# Refining a helical minibinder against a fungal RNase H domain protein

The starting design is an 80-residue minibinder made of two helices joined by a short loop. It lies along an RNase H type-1 domain-containing protein from Ajellomyces capsulatus. All structures and binding outcomes here are computed, with no laboratory measurement behind them.

Target sequence: MAPRPRCRCHGFVTPCESKPPNKSSYTPRTAHPTEGVDKKSAAQAFKEWWRSQPSTDLYVFSDGSEQNLDNSRQVGYGFIVYQGNKQLASFSAALSPMSHVFDAEAVGACRALECAVKLLPCVTEDSSNPQIWLCLDNTSVIWGIRGSAAASSNWAYNRCHELLRQHNVGLKWAPGHMGIEGNEEADRLAKRAVSSTAAPAYGLEATPTVSGVRTVAKQLSQEARRKWWSGACGRLSDWYRGWSFSRPTVEYQVKAPPELTMPRHALHRWLALRSSHGDFSWYHRRFQHADARLTCVCGHNKSPEHLVLCRHSQRHFLHWPKRPAARPHNRATAVAYLGSLTPTDFVELLDCTQFYTRYCTR

Starting binder: NEEEEELEETLEALRKLLRLMKRFMKKVEEIIEEAEEDPDGDPEYIEALRVILEHRRVQYEALKVLYEIIKRMLRRVQRQ

The predicted pose of the binder on its target:
């Protein structure tokens, strides 16, 4: 919902009746940073606004960047401070490889604001009280500075809140990559901070962040899966390859996949089924075994699909998990049903049929 | 504070996940041992189980690295 702008209070700290912005744990109803305006229109309006503003005010632009070079993450920010249209200061710095570009945008905004505040005594005429305009592309960072600080890079947001309480600061959405000079300069500076020759992070910038650790965890999980897959996939069945929960699109999560909690007896059967091996592939080697070891008590040969084709299992059909409309009657329908089951469903199927404990005990 | 709480929650979730993965690998190792002792054991099945075991071992070690990183982050936040 796009909140209504106020006079000189539009989305910023105000002496009016507006609630105090920038309490670290408080997020009052406020205007959406874009106010519902598309990026191209907002950029044009921003350029016209900036051209019309007092030449004594400070205009601060900040941006973050990230890049992967040789499997090493690089994250950094850049900022530039103008008085009117005159450049006063610029800076860039790296963050921890265990951080996120949103952290860089928050930390960059924080450092940019600190710089602008430090410059105030040097550029302020005696009777003036210039406004600092913090001009940012990232709406999530704008929300965090206006309201509730994010958990990641929390210190940077809290520092911004302190400075907003102490100084005349306004926030302005400056859409990126739309020809706004300050944004373009901040972008170039941020990209310099993530270049192959960029200096490593120091101080608070070097601290890993919650968002960064989550990102690195996703990348490590994906890399481990790709490495394993490239070396191993030809030795696994098509069925296993089609149903692996380790697919490239599976996001890293701290939640355990359900198969990790399967009881050992069900896990054995699950792995045999999903690999297309186990008892079923061995029936061709029955030259040393009694027929009872090679067949179910129902008389049919053991096979992976027999679990759901056997008359003894089908006796419990009404209780099958994700029960299909009709009992499986051939390999295709059996495989389709078995392929639809999660590990939890499979345990339920084993429990309700008792197939491997009563009827096909090997 | 919010950062400390989120790090503590993440660390606890990772500890649980690492424990479950270690138990899973032990279950697979036991299944392999039983299959090797079976005179009718299928060498192709045993090989498939070893590939699955190796896959989880690689994931387990990567998560241990992350666990230690988050643990260090938490200590730093708590010293502030």

The binder's first helix runs past target Val210 and Val254 to Leu260, Arg264 and Leu267. Its loop reaches target His289, and its second helix returns by way of target His268, Trp228 and Val213. Each step alters the parent sequence, meaning the best design so far. All substitutions are in the binder.

## Step 1: H55Y

When it comes to H55Y, predicted binding stays about where it was. In the second helix, His55 rests against target Trp228. Tyrosine keeps that contact and adds target Ala224 and Arg225, while binder Ile52 loses touch with target Tyr240. Either ring seems to serve here, and the parent sequence is retained.

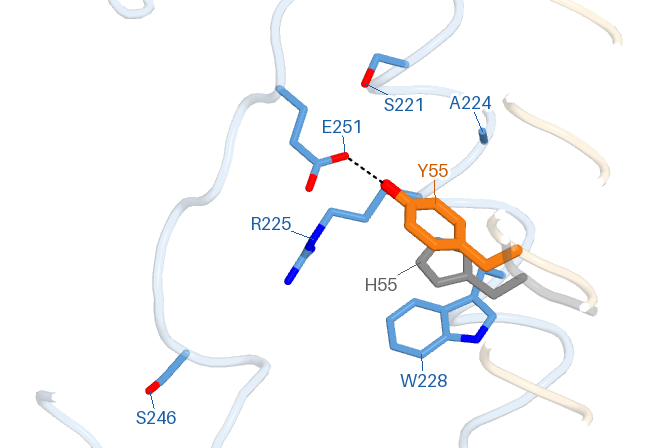
H55Y near target Ala224, Arg225 and Trp228, with the old side chain in gray, the new one in orange and target residues in blue. The close-ups each come from a single predicted structure, whose polar contacts are dashed; a bond that most other predictions lack is treated as absent in the text.

## Step 2: D40Y

D40Y, in the binder's loop, is predicted to favor binding. Asp40 lies against target His289. Tyr40 contacts both His289 and Asp291, and its backbone hydrogen-bonds to target Tyr283. Nearby, binder Glu44 gains a hydrogen bond to target His277. The ring plausibly covers more surface while removing a negative charge near Asp291. This variant becomes the parent sequence.

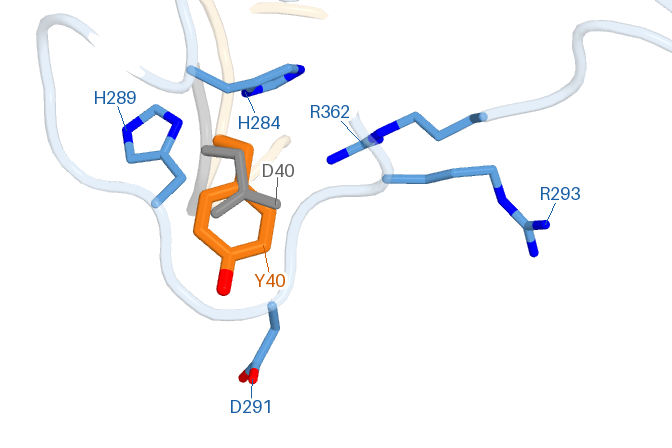
D40Y beside target His289 and Asp291.

## Step 3: E2D and L63Y

Against the target, the variant with E2D and L63Y is predicted to perform on par with the parent sequence. At the start of the first helix, Glu2 only grazes target Asn154, and Asp2 finds no lasting partner. In the second helix, Leu63 brushes target Gln253, whereas Tyr63 brushes Ser221. Such marginal contacts probably offer little to win or lose, and neither substitution is kept.

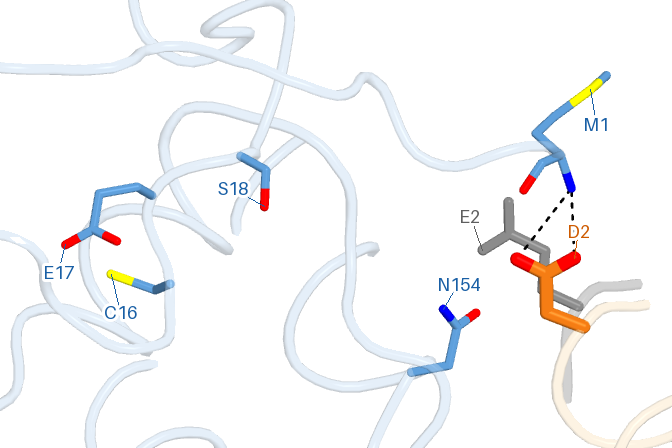
E2D with target Asn154 and neighboring residues.

## Step 4: L14Y and A62R

Compared with the parent sequence, the binder carrying L14Y and A62R shows a gain in predicted affinity. In the first helix, Tyr14 sits against target Val254, just as leucine does. In the second, Ala62 scarcely reaches target Leu220, but the longer Arg62 leans on it and forms a salt bridge with target Glu223, despite the like charge of nearby Lys227. Binder Leu66 also picks up target Met98. The two substitutions are not tested separately, so neither can claim the gain, and both go forward.

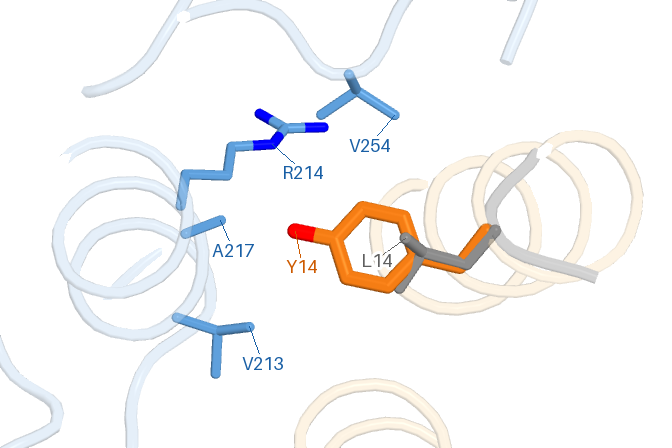
L14Y among target Val213, Arg214, Ala217 and Val254.

## Step 5: D38Y and G41E

I read the loop pair D38Y and G41E as making little difference to predicted binding. Tyr38 still touches target Arg362 but cannot keep the salt bridge that Asp38 makes. Glu41 supplies that bridge instead and preserves glycine's backbone hydrogen bond to target Tyr283. Binder Tyr40 gains a hydrogen bond to target Asp291, while binder Asp42 loses one to Tyr283. These exchanges may simply cancel, and the parent sequence stands.

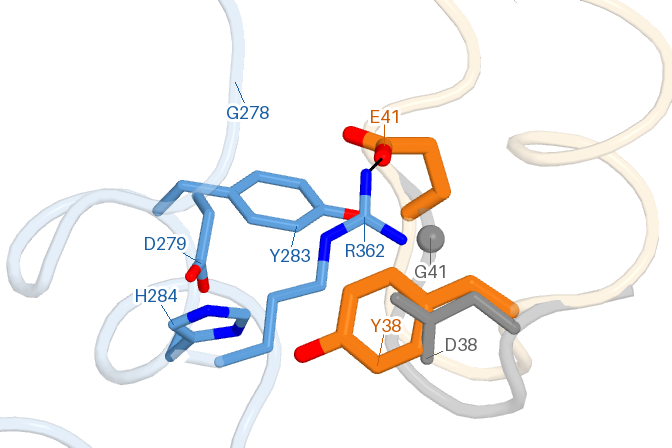
G41E and D38Y near target Tyr283 and Arg362.

## Step 6: E34R and Y45D

Carrying E34R and Y45D, the binder is predicted to bind far worse than the parent sequence. Glu34, late in the first helix, forms a salt bridge with target Arg264, so arginine turns an attraction into a meeting of like charges. Tyr45, early in the second helix, hydrogen-bonds to target His268 and nestles against His268, Leu271, Ala272 and His277. The short, charged Asp45 retains only His277. Either change could be costly, and the pair is discarded.

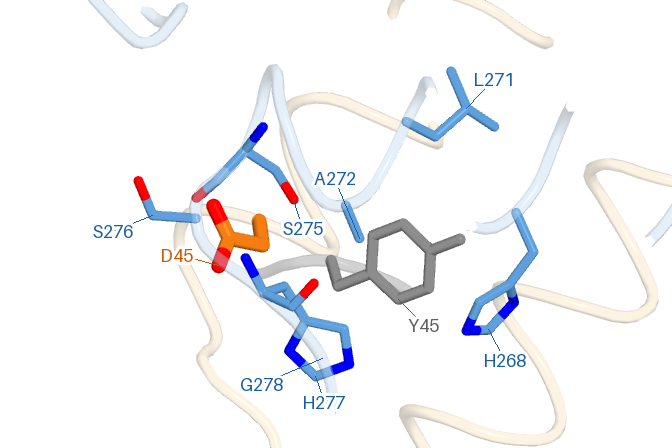
Y45D facing target His268, Leu271, Ala272 and His277.

## Step 7: E6L and Y40K

With E6L and Y40K, modelled binding gets worse. Leu6, in the first helix, touches target Val210 and Arg214 but gives up glutamate's salt bridge to Arg214 and its contact with Ala151. Lys40 keeps tyrosine's neighbors, trading a hydrogen bond to the backbone of target Asp291 for a salt bridge with its side chain. That new bridge evidently does not offset the lost bridge, the lost ring, or both. The parent sequence is unchanged.

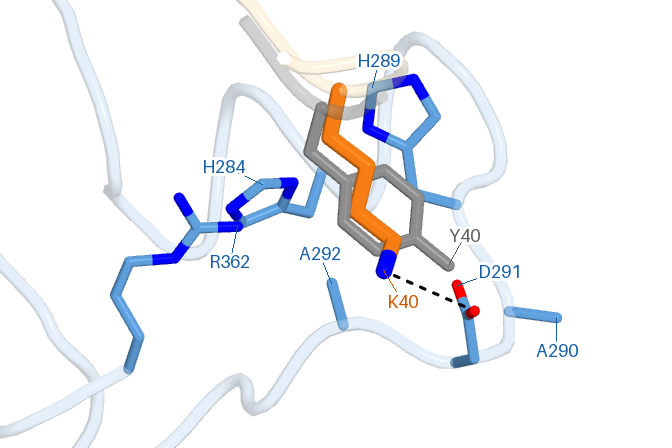
Y40K beside target His289, Asp291 and Ala292.

## Step 8: H55Y

H55Y, now placed in the updated parent sequence, has a neutral influence on predicted binding. His55 touches target Ala224 and Trp228, whereas Tyr55 touches Arg225 and Trp228. Binder Val51 gains a backbone hydrogen bond to Trp228, but tyrosine itself finds no polar partner. Histidine is retained.

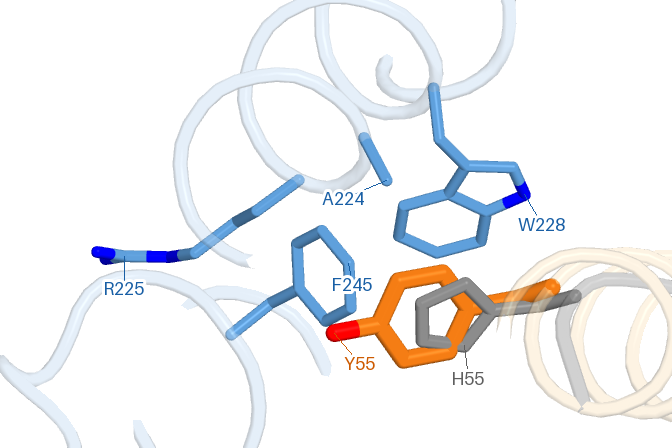
H55Y near target Ala224, Arg225 and Trp228.

## Step 9: L66M

The L66M variant is expected to bind the target about as well as the parent sequence. In the second helix, Leu66 contacts target Met98, Ala217 and Leu220. Methionine keeps Met98 and swaps the other two for Val213, while binder Ile69 loses Met98. This greasy patch appears to accept either hydrophobic side chain, and leucine stays.

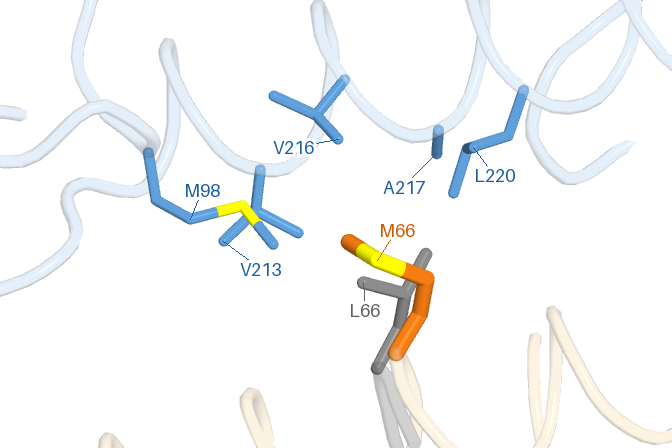
L66M among target Met98, Val213, Ala217 and Leu220.

## Step 10: F24Y

Relative to the parent sequence, the binder with F24Y gains predicted affinity. Phe24, in the first helix, fits against target Glu259, Leu260 and Leu267. Tyrosine preserves all three contacts and adds a hydrogen bond to Glu259. Binder His55 also gains a hydrogen bond to the backbone of target Ala224, while binder Tyr40 loses target Ala292. The likely lesson is that a hydroxyl helps when the ring already fits and an acceptor lies within reach. F24Y joins the parent sequence.

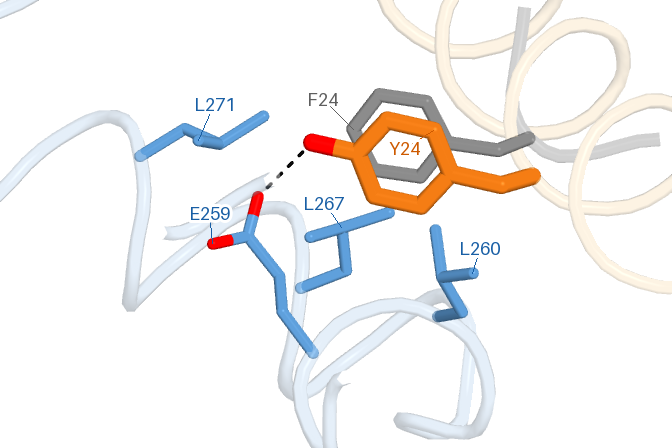
F24Y against target Glu259, Leu260 and Leu267.

## Step 11: L17K and H55Y

As I see it, L17K together with H55Y is a gain for predicted binding. Leu17, in the first helix, touches only target Ala256. Lys17 keeps that contact and hydrogen-bonds to the backbone of target Val250, Glu251, Gln253 and Lys255, a loop whose carbonyl oxygens suit a positive amine.

Tyr55 stays on target Trp228 and exchanges histidine's hydrogen bond to Ala224 for one to Glu251. Binder Tyr14 gains a bond to the backbone of target Tyr252, while binder Arg62 loses its salt bridge. The earlier neutral results for H55Y hint that lysine matters, but tyrosine has a new partner here, so the two may cooperate. Both are kept.

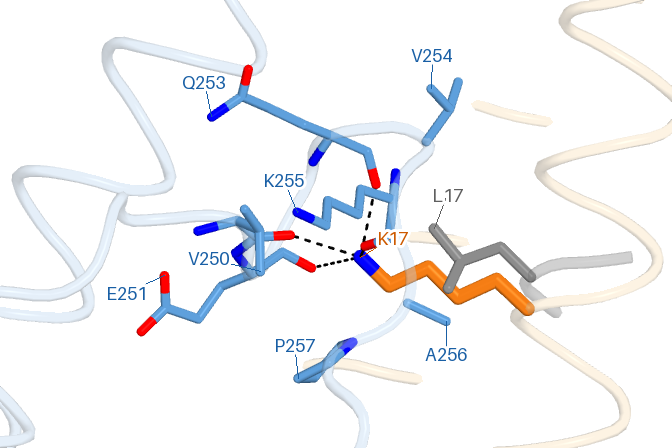
L17K at the target loop containing Val250, Glu251, Gln253 and Lys255.

## Step 12: L20A

With L20A, the binder is predicted to bind much more weakly than the parent sequence. Leu20, in the first helix, presses against target Leu260 and Thr261, while alanine hardly reaches Leu260. Binder Tyr14 also loses its hold on target Tyr252, Gln253 and Val254, and a few new contacts elsewhere do not compensate. Leucine's bulk probably helps seat this stretch of helix, and it is retained.

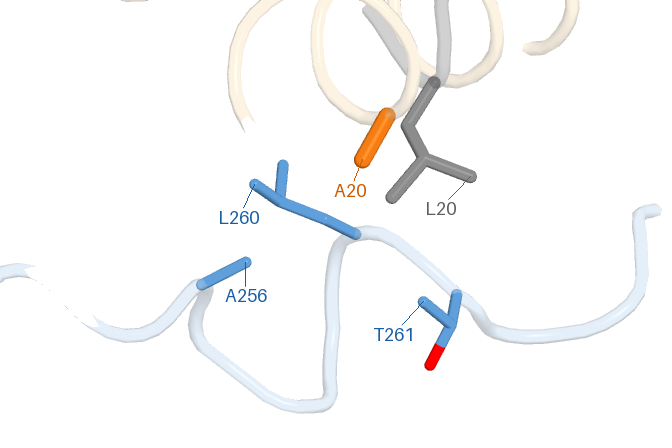
L20A near target Ala256, Leu260 and Thr261.

## Step 13: Y45F

As for Y45F, computed binding is essentially unchanged. Phenylalanine loses tyrosine's hydrogen bonds to target His268 but keeps its packing against His268, Leu271, Ala272 and His277. This suggests that the hydroxyl is dispensable and that the ring does the work, although the share of Y45D in the loss at step 6 remains unknown. The parent sequence keeps tyrosine.

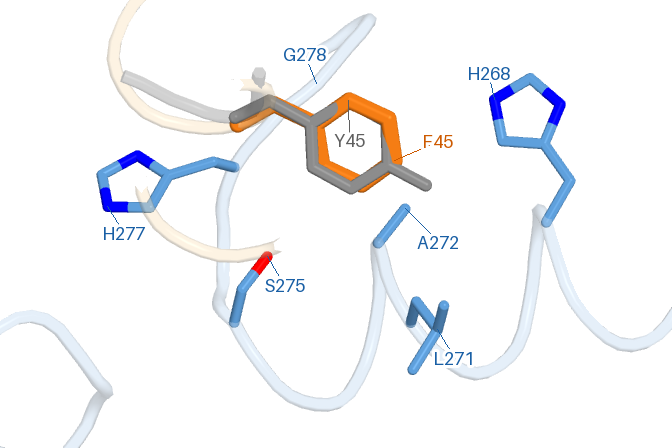
Y45F facing target His268, Leu271, Ala272 and His277.

## The resulting design

The best design comes from step 11 and carries L14Y, L17K, F24Y, D40Y, H55Y and A62R. It is predicted to bind far better than the start, with a confidently modelled interface.

Final binder: NEEEEELEETLEAYRKKLRLMKRYMKKVEEIIEEAEEDPYGDPEYIEALRVILEYRRVQYERLKVLYEIIKRMLRRVQRQ

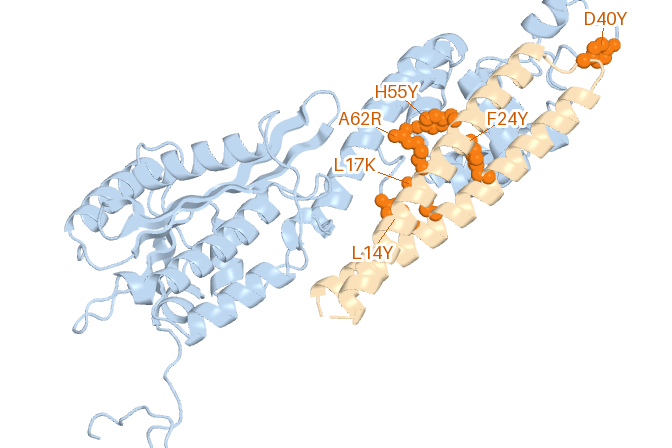
The final complex, with the target in pale blue, the binder in pale orange and side chains that differ from the start as orange spheres.

## What this target wants

Single substitutions give the clearest guidance. The predictions favor leucine's bulk at binder position 20, against target Leu260 and Thr261. They also favor tyrosine at 24, where its hydroxyl reaches target Glu259, and tyrosine at 40, beside target His289 and Asp291. Either tyrosine or phenylalanine serves at 45, and either leucine or methionine at 66.

Paired substitutions support Lys17 with Tyr55, both engaging the target loop around Glu251, and Tyr14 with Arg62, both of which end up contacting target Tyr252. Less directly, the predictions favor keeping acidic residues at binder positions 6 and 34, opposite target Arg214 and Arg264.

Avoid shrinking binder Leu20, and be wary of placing a positive charge beside target Arg264 or replacing the binder's rings at 40 and 45 with charged side chains. Moving a salt bridge to a neighboring position or altering residues that only skim the target brings no predicted benefit here.